The target is a gamma-glutamylcyclotransferase AIG2-like domain-containing protein from Herpetosiphon.

Target sequence: MSEQPSYDTPLPLFVYGTLRTGEYNWKIYLEGKTRSETPAIVQQHQLYANRYPYVIPGEGTVVGTLVEIKPALYAAVMREIDELEQFSPAGNSWYLRVARYVEVGEQRILAWMYYAGERVSQHLTNDHRIVDGDWVGWNRQHNQA

Starting minibinder sequence: NPGKSPFERPEDAFTASQIARQLKFLGHDVTAESAERILREEGVSPDTLHRALGAYIENGRVDENILSAETFARVMRMAERLAQERRAQQ

The predicted pose of the binder on its target:
């Protein structure tokens, strides 16, 4: 068990995949519901993808967006995104929500983000690795068949 | 799920839930089970349909590089039929 705030604690959300600005899950879950969406990175993390992006700790950098959800909408939006990611605090979920420091410019900001759950992370291999940490760039290449 | 690795089979089930959420956003309130039925009956892979719906949500039009407009239309008609059946059962 990691030492982190309770899952109900409001924090900004770091997104690196289909929830990034303009992606389809952003249109479903975040468009019109945020106070800010700011470029951010997280150090000492690795990005993988098969059909979906997955993050685990390790040497590397992941590129994303730090999202501040409007306070009045926070609980509902986070509940919907937890359901989207099939996160369960009881464990053994597809994604896990964790609190980690991310970088916005020179600032370090505590944010929620989604890790690969153990069911997923045990199967990730180097063939899934996205070395530059940018899922949007990777995904656009795979959409140009 | 012929030719799928052990990792890909659970990812297909996760994808069916994602497709159902995409279809609900587009106005067709269906279950993951209905999404699985659509995939089977239309012969479309989970990855292909998920990407096609994602592109449609993003751009507002069918991306025929992913899925033909004809197949997309059949999927959407089946999604609406299943959504109507679900409403009638409630």
């Amino acid at each position: 068990m990691s030492e982190q705030p309770s899952y109900d604690t409001p924090l900004p959300l770091f997104v690196y995949g289909t929830l990034r600005t303009g992606e389809y899950n952003w249109k479903i879950y975040l468009e019109g519901k945020t106070r800010s969406e700011t470029p951010a990175i997280v150090q000492q993390h690795q990005l993988y993808a098969n059909r979906y992006p997955y993050v685990i700790p390790g040497e590397g950098t992941v590129v994303g967006t730090l999202v501040e959800i409007k306070p009045a909408l926070y609980a509902a939006v986070m509940r919907e995104i937890d359901e989207l990611e099939q996160f369960s605090p009881a464990g053994n979920s597809w994604y896990l929500r964790v609190a980690r420091y991310v970088e916005v410019g020179e600032q370090r900001i505590l944010a929620w983000m989604y890790y690969a759950g153990e069911r997923v992370s045990q199967h990730l291999t180097n063939d899934h690795r996205i070395v530059d940490g940018d899922w949007v760039g990777w995904n656009r290449q795979h959409n140009q068949a | 799920n012929p030719g799928k690795s052990p990792f890909e089979r659970p990812e297909d089930a996760f994808t069916a839930s994602q497709i159902a959420r995409q279809l609900k956003f587009l106005g067709h309130d269906v279950t993951a089970e209905s999404a699985e039925r659509i995939l089977r009956e239309e012969g479309v892979s989970p990855d292909t349909l998920h990407r096609a719906l994602g592109a449609y949500i993003e751009n507002g039009r069918v991306d025929e590089n992913i899925l033909s407009a004809e197949t997309f239309a059949r999927v959407m008609r089946m999604a609406e039929r299943l959504a109507q059946e679900r409403r009638a059962q409630q």

All structures and binding effects described here are computed predictions rather than measurements.

## Mutant 1: positions 11 and 12

Changing the binder's glutamate 11 to lysine and aspartate 12 to serine is expected to reduce affinity sharply. In the parent, Glu11 hydrogen-bonds to target Asn50, Tyr54 and the Arg51 backbone, while Asp12 forms a salt bridge with that arginine. The mutant cannot be placed reliably, but removing acids and adding a positive charge beside an arginine is a plausible cause. The starting design remains the parent.

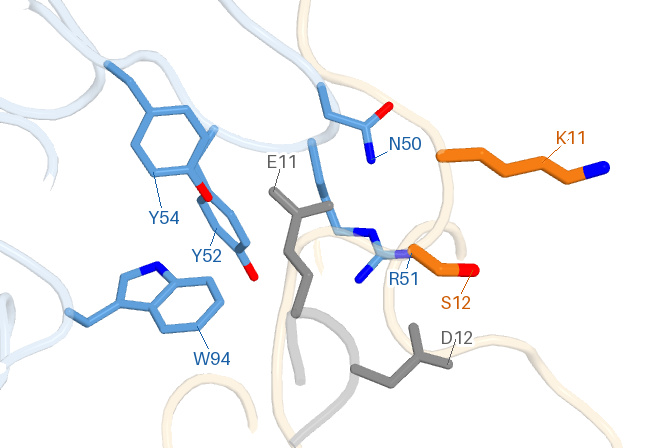
Glutamate 11 to lysine and aspartate 12 to serine, overlaid on the parent's pose, with old side chains gray, new ones orange, and target Asn50, Arg51 and Tyr54 blue. These views use one predicted model apiece and draw its polar contacts as dashes; the discussion ignores those that don't recur across predictions.

## Mutant 2: positions 22 and 58

Glutamine 22 to isoleucine with glutamate 58 to arginine gives a better predicted binder, which becomes the parent. Ile22 lies against target Tyr24, as glutamine did, but offers a nonpolar surface. Arg58 gives up a hydrogen bond to that tyrosine's backbone, yet removes a negative charge beside target Glu23. Relief of repulsion probably helps, though either replacement could be responsible.

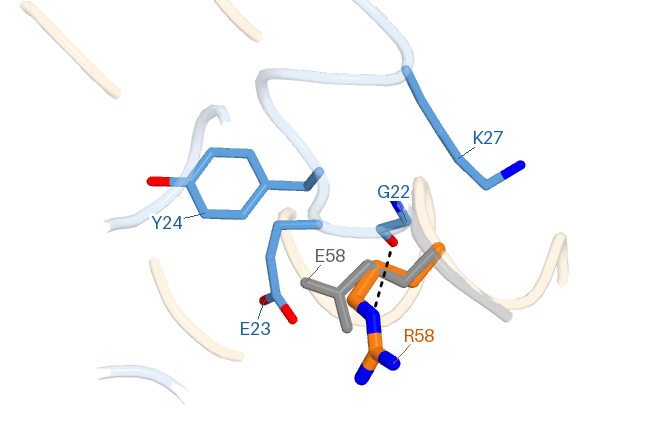
Glutamate 58 to arginine, beside target Glu23 and Tyr24.

## Mutant 3: positions 10 and 17

Proline 10 to glutamate and serine 17 to histidine are together expected to enhance affinity, and both are carried forward. Glu10 keeps proline's contact with target Trp94. Where serine hydrogen-bonded to target Gln86, the longer His17 rests against it and bonds to the backbone of target Glu83 and Leu84. Binder Arg21 also gains a salt bridge to target Glu80, suggesting a firmer hold on this helix end.

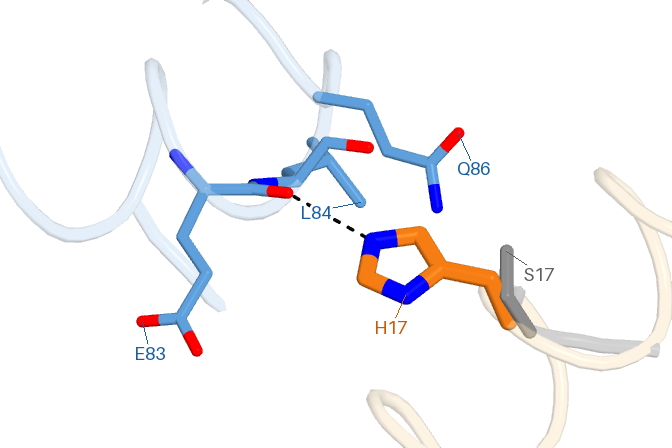
Serine 17 to histidine, with target Glu83, Leu84 and Gln86.

## Mutant 4: positions 25 and 47

Phenylalanine 25 to tyrosine with aspartate 47 to glycine leaves predicted affinity about level, so the parent stays. Either ring at position 25 covers target Ile28. Gly47 loses the salt bridge to target Arg51, which suggests that this bridge is dispensable, unless other changes compensate.

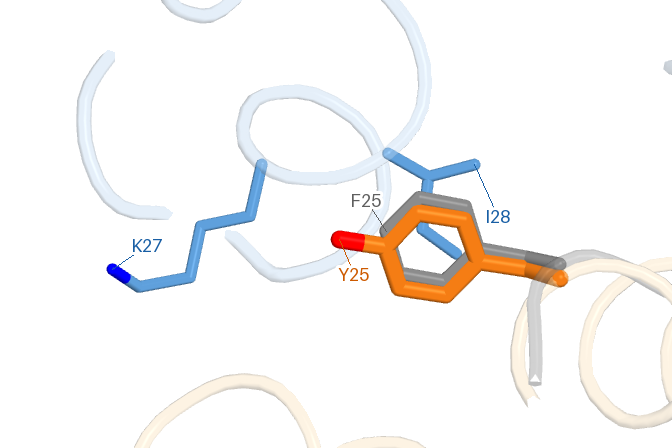
Phenylalanine 25 to tyrosine, near target Lys27 and Ile28.

## Mutant 5: positions 14 and 57

With phenylalanine 14 to glycine and isoleucine 57 to lysine, the design is a far poorer predicted binder and is dropped. The parent's Phe14 nestles among target Tyr52, Glu85, Gln86, Trp94 and Tyr95, while Ile57 meets target Tyr24, Lys27 and Ile28. No dependable binding arrangement emerges, perhaps because both helices lose a hydrophobic anchor.

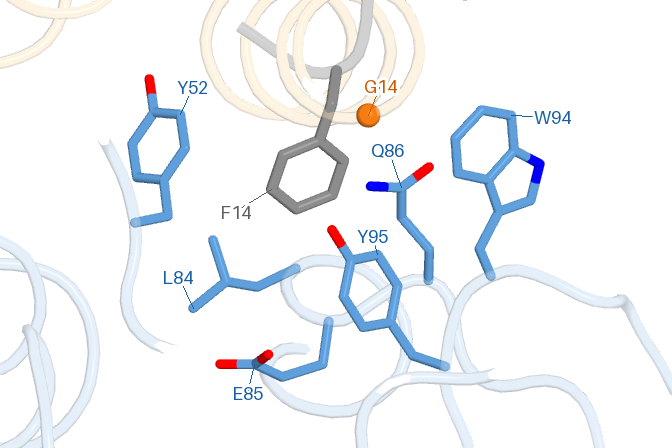
Phenylalanine 14 to glycine, among target Tyr52, Trp94 and Tyr95.

## Mutant 6: positions 14 and 47

Phenylalanine 14 to tryptophan plus aspartate 47 to asparagine is expected to reduce affinity, and neither is kept. Trp14 touches the same target residues as phenylalanine, but binder Phe7 loses contact with target Trp94, possibly through crowding by the larger ring. Asn47 stays against target Arg51 without the salt bridge.

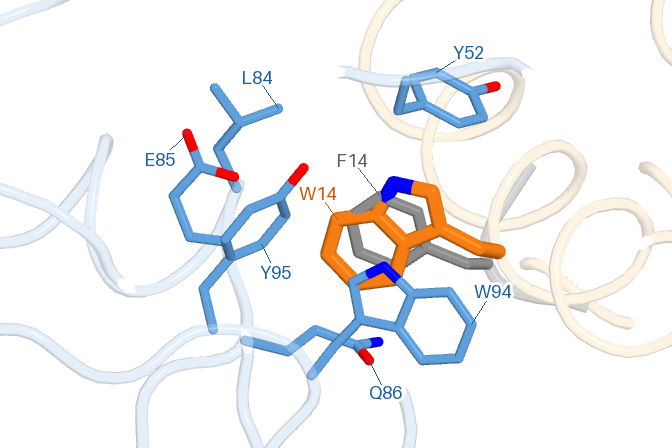
Phenylalanine 14 to tryptophan, among target Tyr52, Gln86 and Trp94.

## Mutant 7: positions 50 and 54

Histidine 50 to methionine and glycine 54 to tryptophan make a poorer predicted binder, leaving the parent in place. Met50 loses histidine's hydrogen bond to target Tyr24 and its contact with target Tyr52. Trp54 covers target Glu23 and Tyr24, but binder Ile57 and Arg58 lose touch with that tyrosine, so the added bulk may displace useful contacts.

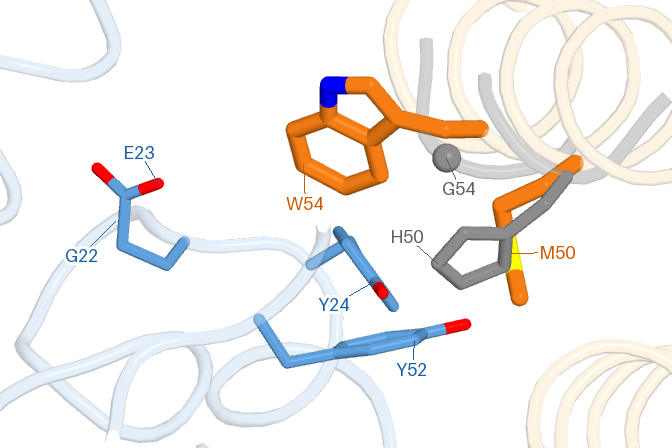
Histidine 50 to methionine and glycine 54 to tryptophan, with target Glu23, Tyr24 and Tyr52.

## Mutant 8: positions 22 and 51

Changing the binder's isoleucine 22 to tyrosine and arginine 51 to isoleucine is expected to reduce affinity greatly, and the pair is discarded. Tyr22 reaches target Ile28 as well as Tyr24, while position 51 only grazes the target before and after. Binder His17 and Arg21 lose hydrogen bonds to the target backbone, hinting that the larger residue shifts the first helix.

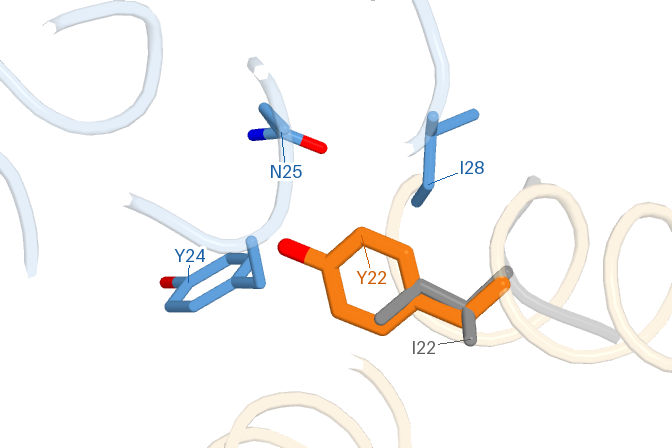
Isoleucine 22 to tyrosine, beside target Tyr24 and Ile28.

## Mutant 9: positions 17 and 25

Histidine 17 to glycine with phenylalanine 25 to lysine yields a much poorer predicted binder, so the parent stands. Gly17 forfeits the bonds to the backbone of target Glu83 and Leu84 and may loosen its own helix. Lys25 still meets target Ile28 and pairs with target Glu80, but binder Arg21 loses its own bridge to that glutamate.

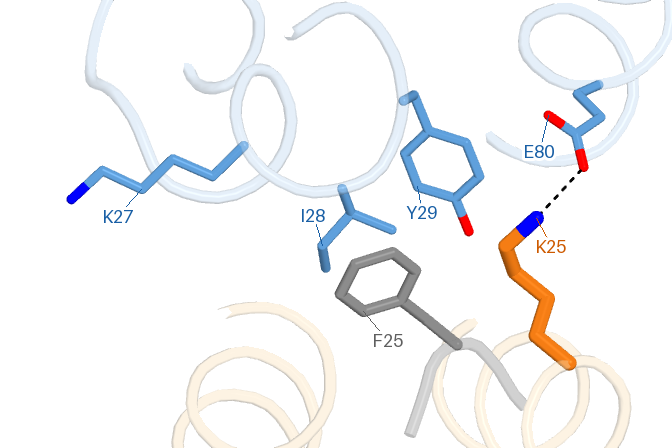
Phenylalanine 25 to lysine, with target Ile28, Tyr29 and Glu80.

## Mutant 10: positions 10 and 50

After glutamate 10 to tyrosine and histidine 50 to aspartate, predicted affinity is essentially unchanged, and neither is adopted. Tyr10 maintains the contact with target Trp94. Asp50 hydrogen-bonds to target Tyr52 as well as Tyr24, which may offset losing the histidine ring's contact with them.

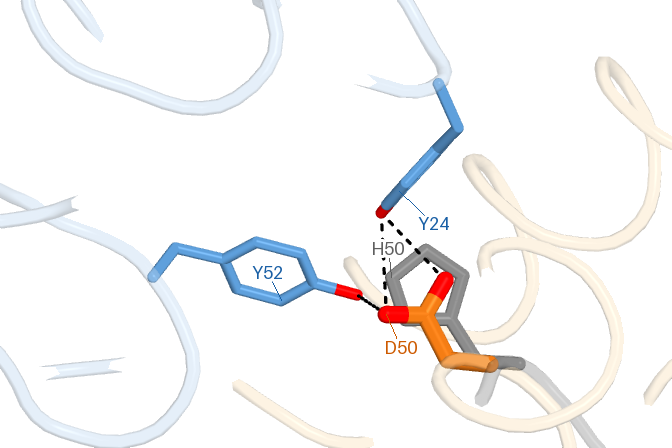
Histidine 50 to aspartate, beside target Tyr24 and Tyr52.

## Mutant 11: positions 10 and 25

Glutamate 10 to lysine and phenylalanine 25 to leucine are expected to reduce affinity severely and are not retained. Lys10 keeps target Trp94 and adds a hydrogen bond to target His123. Leu25, however, meets target Tyr29 instead of Ile28, and binder Ile57 loses its hold on target Tyr24, Lys27 and Ile28. Uncovering this patch probably outweighs the new bond.

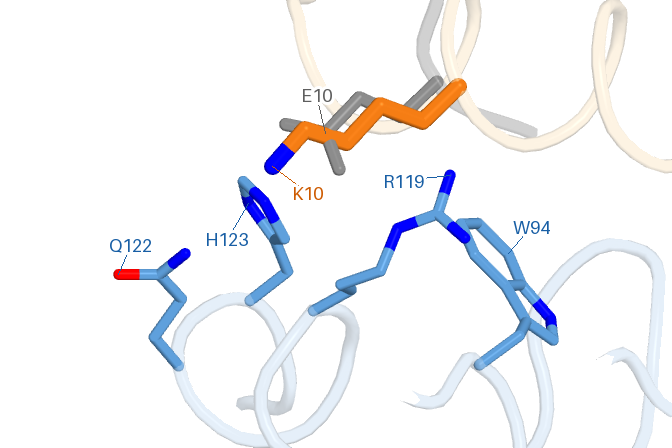
Glutamate 10 to lysine, near target Trp94, Arg119 and His123.

## Mutant 12: positions 14 and 51

The mutant carrying phenylalanine 14 to valine and arginine 51 to serine is a far poorer predicted binder and is set aside. Val14 still touches target Tyr52 and Trp94 but falls short of Glu85, Gln86 and Tyr95. Ser51 gives up only marginal contacts, so an underfilled pocket is the likelier cause.

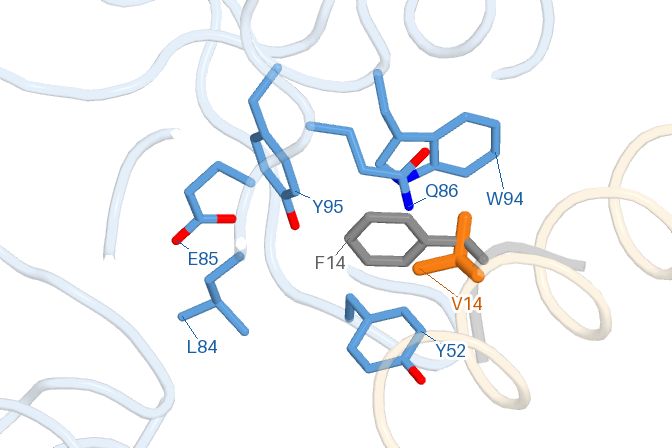
Phenylalanine 14 to valine, among target Tyr52, Trp94 and Tyr95.

## Mutant 13: positions 11 and 14

Combining glutamate 11 to lysine with phenylalanine 14 to tyrosine is expected to reduce affinity, so the parent is retained. Lys11 loses the hydrogen bond to target Tyr54 and brings positive charge close to target Arg51. Tyr14 stays in the pocket and bonds to target Glu85 and the Leu84 backbone. Repulsion or the cost of burying a hydroxyl could explain the decline.

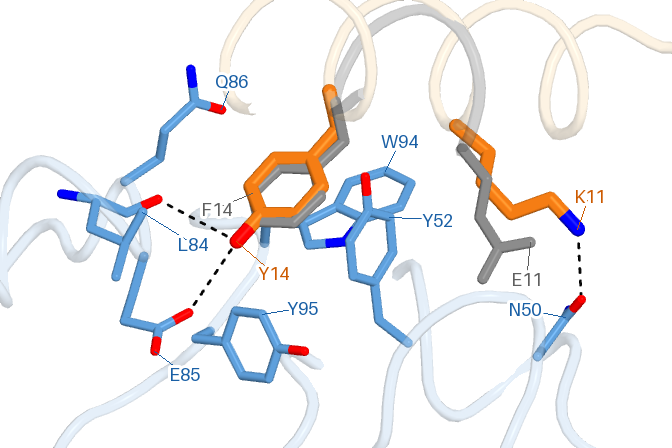
Glutamate 11 to lysine and phenylalanine 14 to tyrosine, with target Asn50, Tyr54, Glu85 and Trp94.

## Mutant 14: positions 11 and 21

Glutamate 11 to tyrosine with arginine 21 to lysine produces a comparable predicted binder, which does not replace the parent. Tyr11 keeps a hydrogen bond to target Tyr54 and adds contact with target Tyr52. Lys21 preserves the salt bridge to target Glu83 but lets go of Tyr29 and Glu80. Gains and losses may cancel.

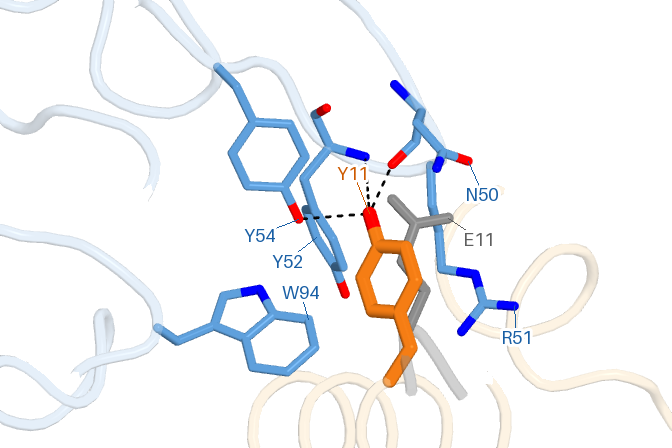
Glutamate 11 to tyrosine, with target Arg51, Tyr52 and Tyr54.

## Mutant 15: positions 17 and 18

Histidine 17 to tyrosine plus glutamine 18 to glutamate is expected to reduce affinity steeply, and both are dropped. In the parent, each residue bonds to the backbone of target Leu84. Tyr17 keeps only the backbone bond to target Glu83, and Glu18 leaves target Tyr52 and Leu84 for Tyr24. Glutamate cannot donate a hydrogen bond to a backbone carbonyl, which may account for its move.

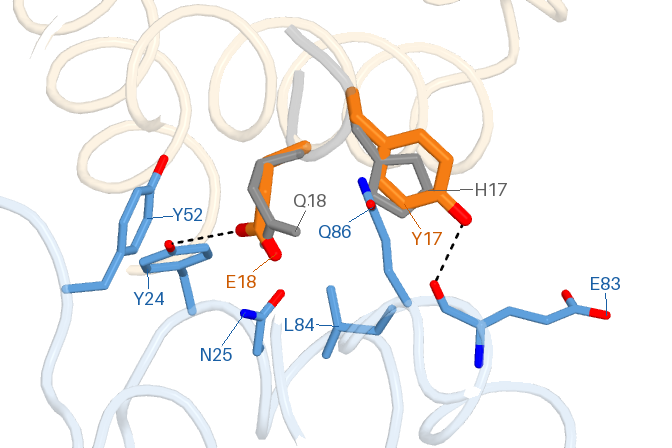
Histidine 17 to tyrosine and glutamine 18 to glutamate, with target Tyr24, Tyr52, Glu83 and Leu84.

## Mutant 16: positions 22 and 57

Isoleucine 22 to glutamate and isoleucine 57 to glutamate give a much poorer predicted binder, and the parent is unchanged. Both still touch target Tyr24, and Glu22 adds a hydrogen bond to it, but Glu57 loses target Lys27 and Ile28. Carboxylates are costly to strip of water and probably suit this largely nonpolar patch poorly.

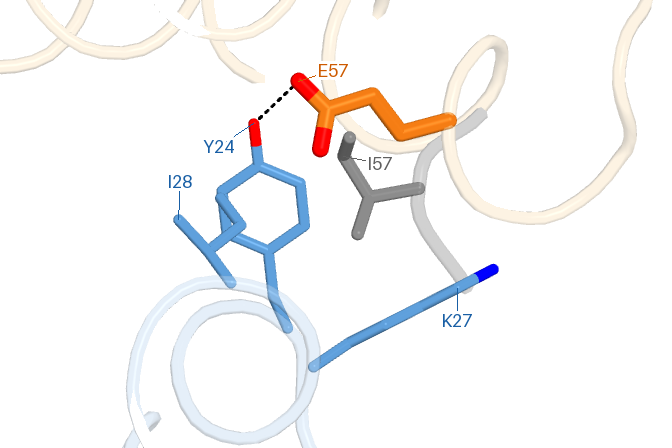
Isoleucine 57 to glutamate, beside target Tyr24, Lys27 and Ile28.

## Mutant 17: positions 11 and 50

Glutamate 11 to leucine together with histidine 50 to asparagine is expected to enhance affinity, and both are kept. Leu11 abandons glutamate's hydrogen bonds and lies against target Arg51, Tyr52 and Trp94, suggesting that nonpolar contact can serve in their place. Asn50 retains the hydrogen bond to target Tyr24 and adds one to Tyr52, as aspartate did, but without a charge.

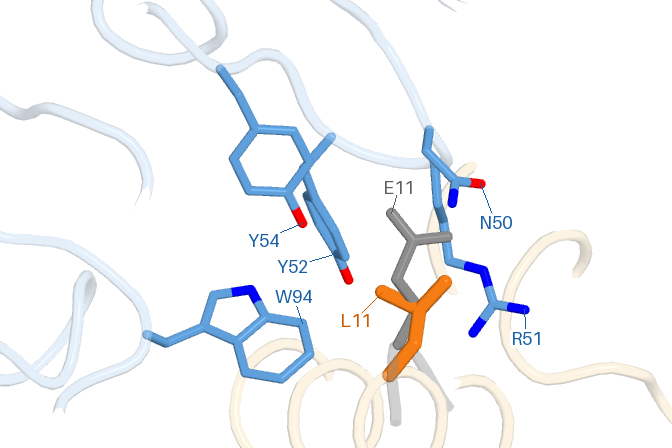
Glutamate 11 to leucine, with target Arg51, Tyr52 and Trp94.

## What the predictions favor

Mutant 17, which inherits the replacements of mutants 2 and 3, is the best design overall and a far better predicted binder than the start.

Final sequence: NPGKSPFERELDAFTAHQIARILKFLGHDVTAESAERILREEGVSPDTLNRALGAYIRNGRVDENILSAETFARVMRMAERLAQERRAQQ

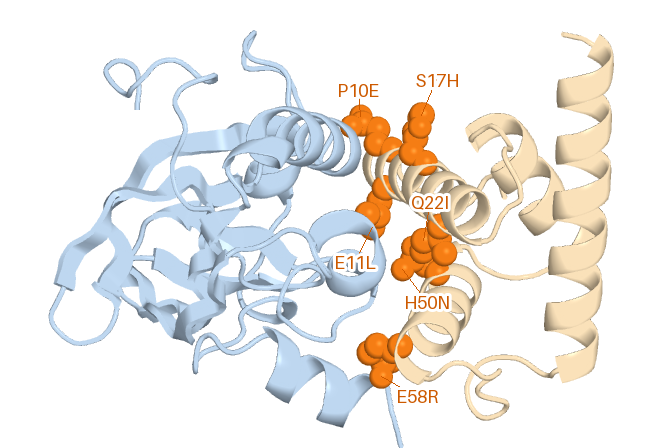
The final complex, with the target pale blue, the binder pale orange, and side chains that differ from the start as orange spheres.

Because the replacements come in pairs, preferences at single positions are inferences. On the binder's first helix, the predictions favor phenylalanine at 14, in the pocket lined by target Tyr52, Trp94 and Tyr95, with leucine beside it at 11. Acids at 10 and 12 pair with target Arg119 and Arg51, respectively, in the final model. Binder His17, Gln18 and Arg21 supply polar side chains suited to the target stretch from Glu83 to Gln86.

Around target Tyr24 and Ile28, the predictions favor hydrophobic cover from binder Ile22, Ile57 and an aromatic ring at 25. On the third helix, they favor a compact hydrogen-bonding residue at 50, linking target Tyr24 and Tyr52, and arginine at 58, opposite target Glu23.

They argue against shrinking or enlarging binder Phe14, placing lysine at 10 or 11, putting charge at 18, 22, 25 or 57, and adding bulky rings at 22 or 54. New polar contacts seldom appear to repay the loss of hydrophobic cover.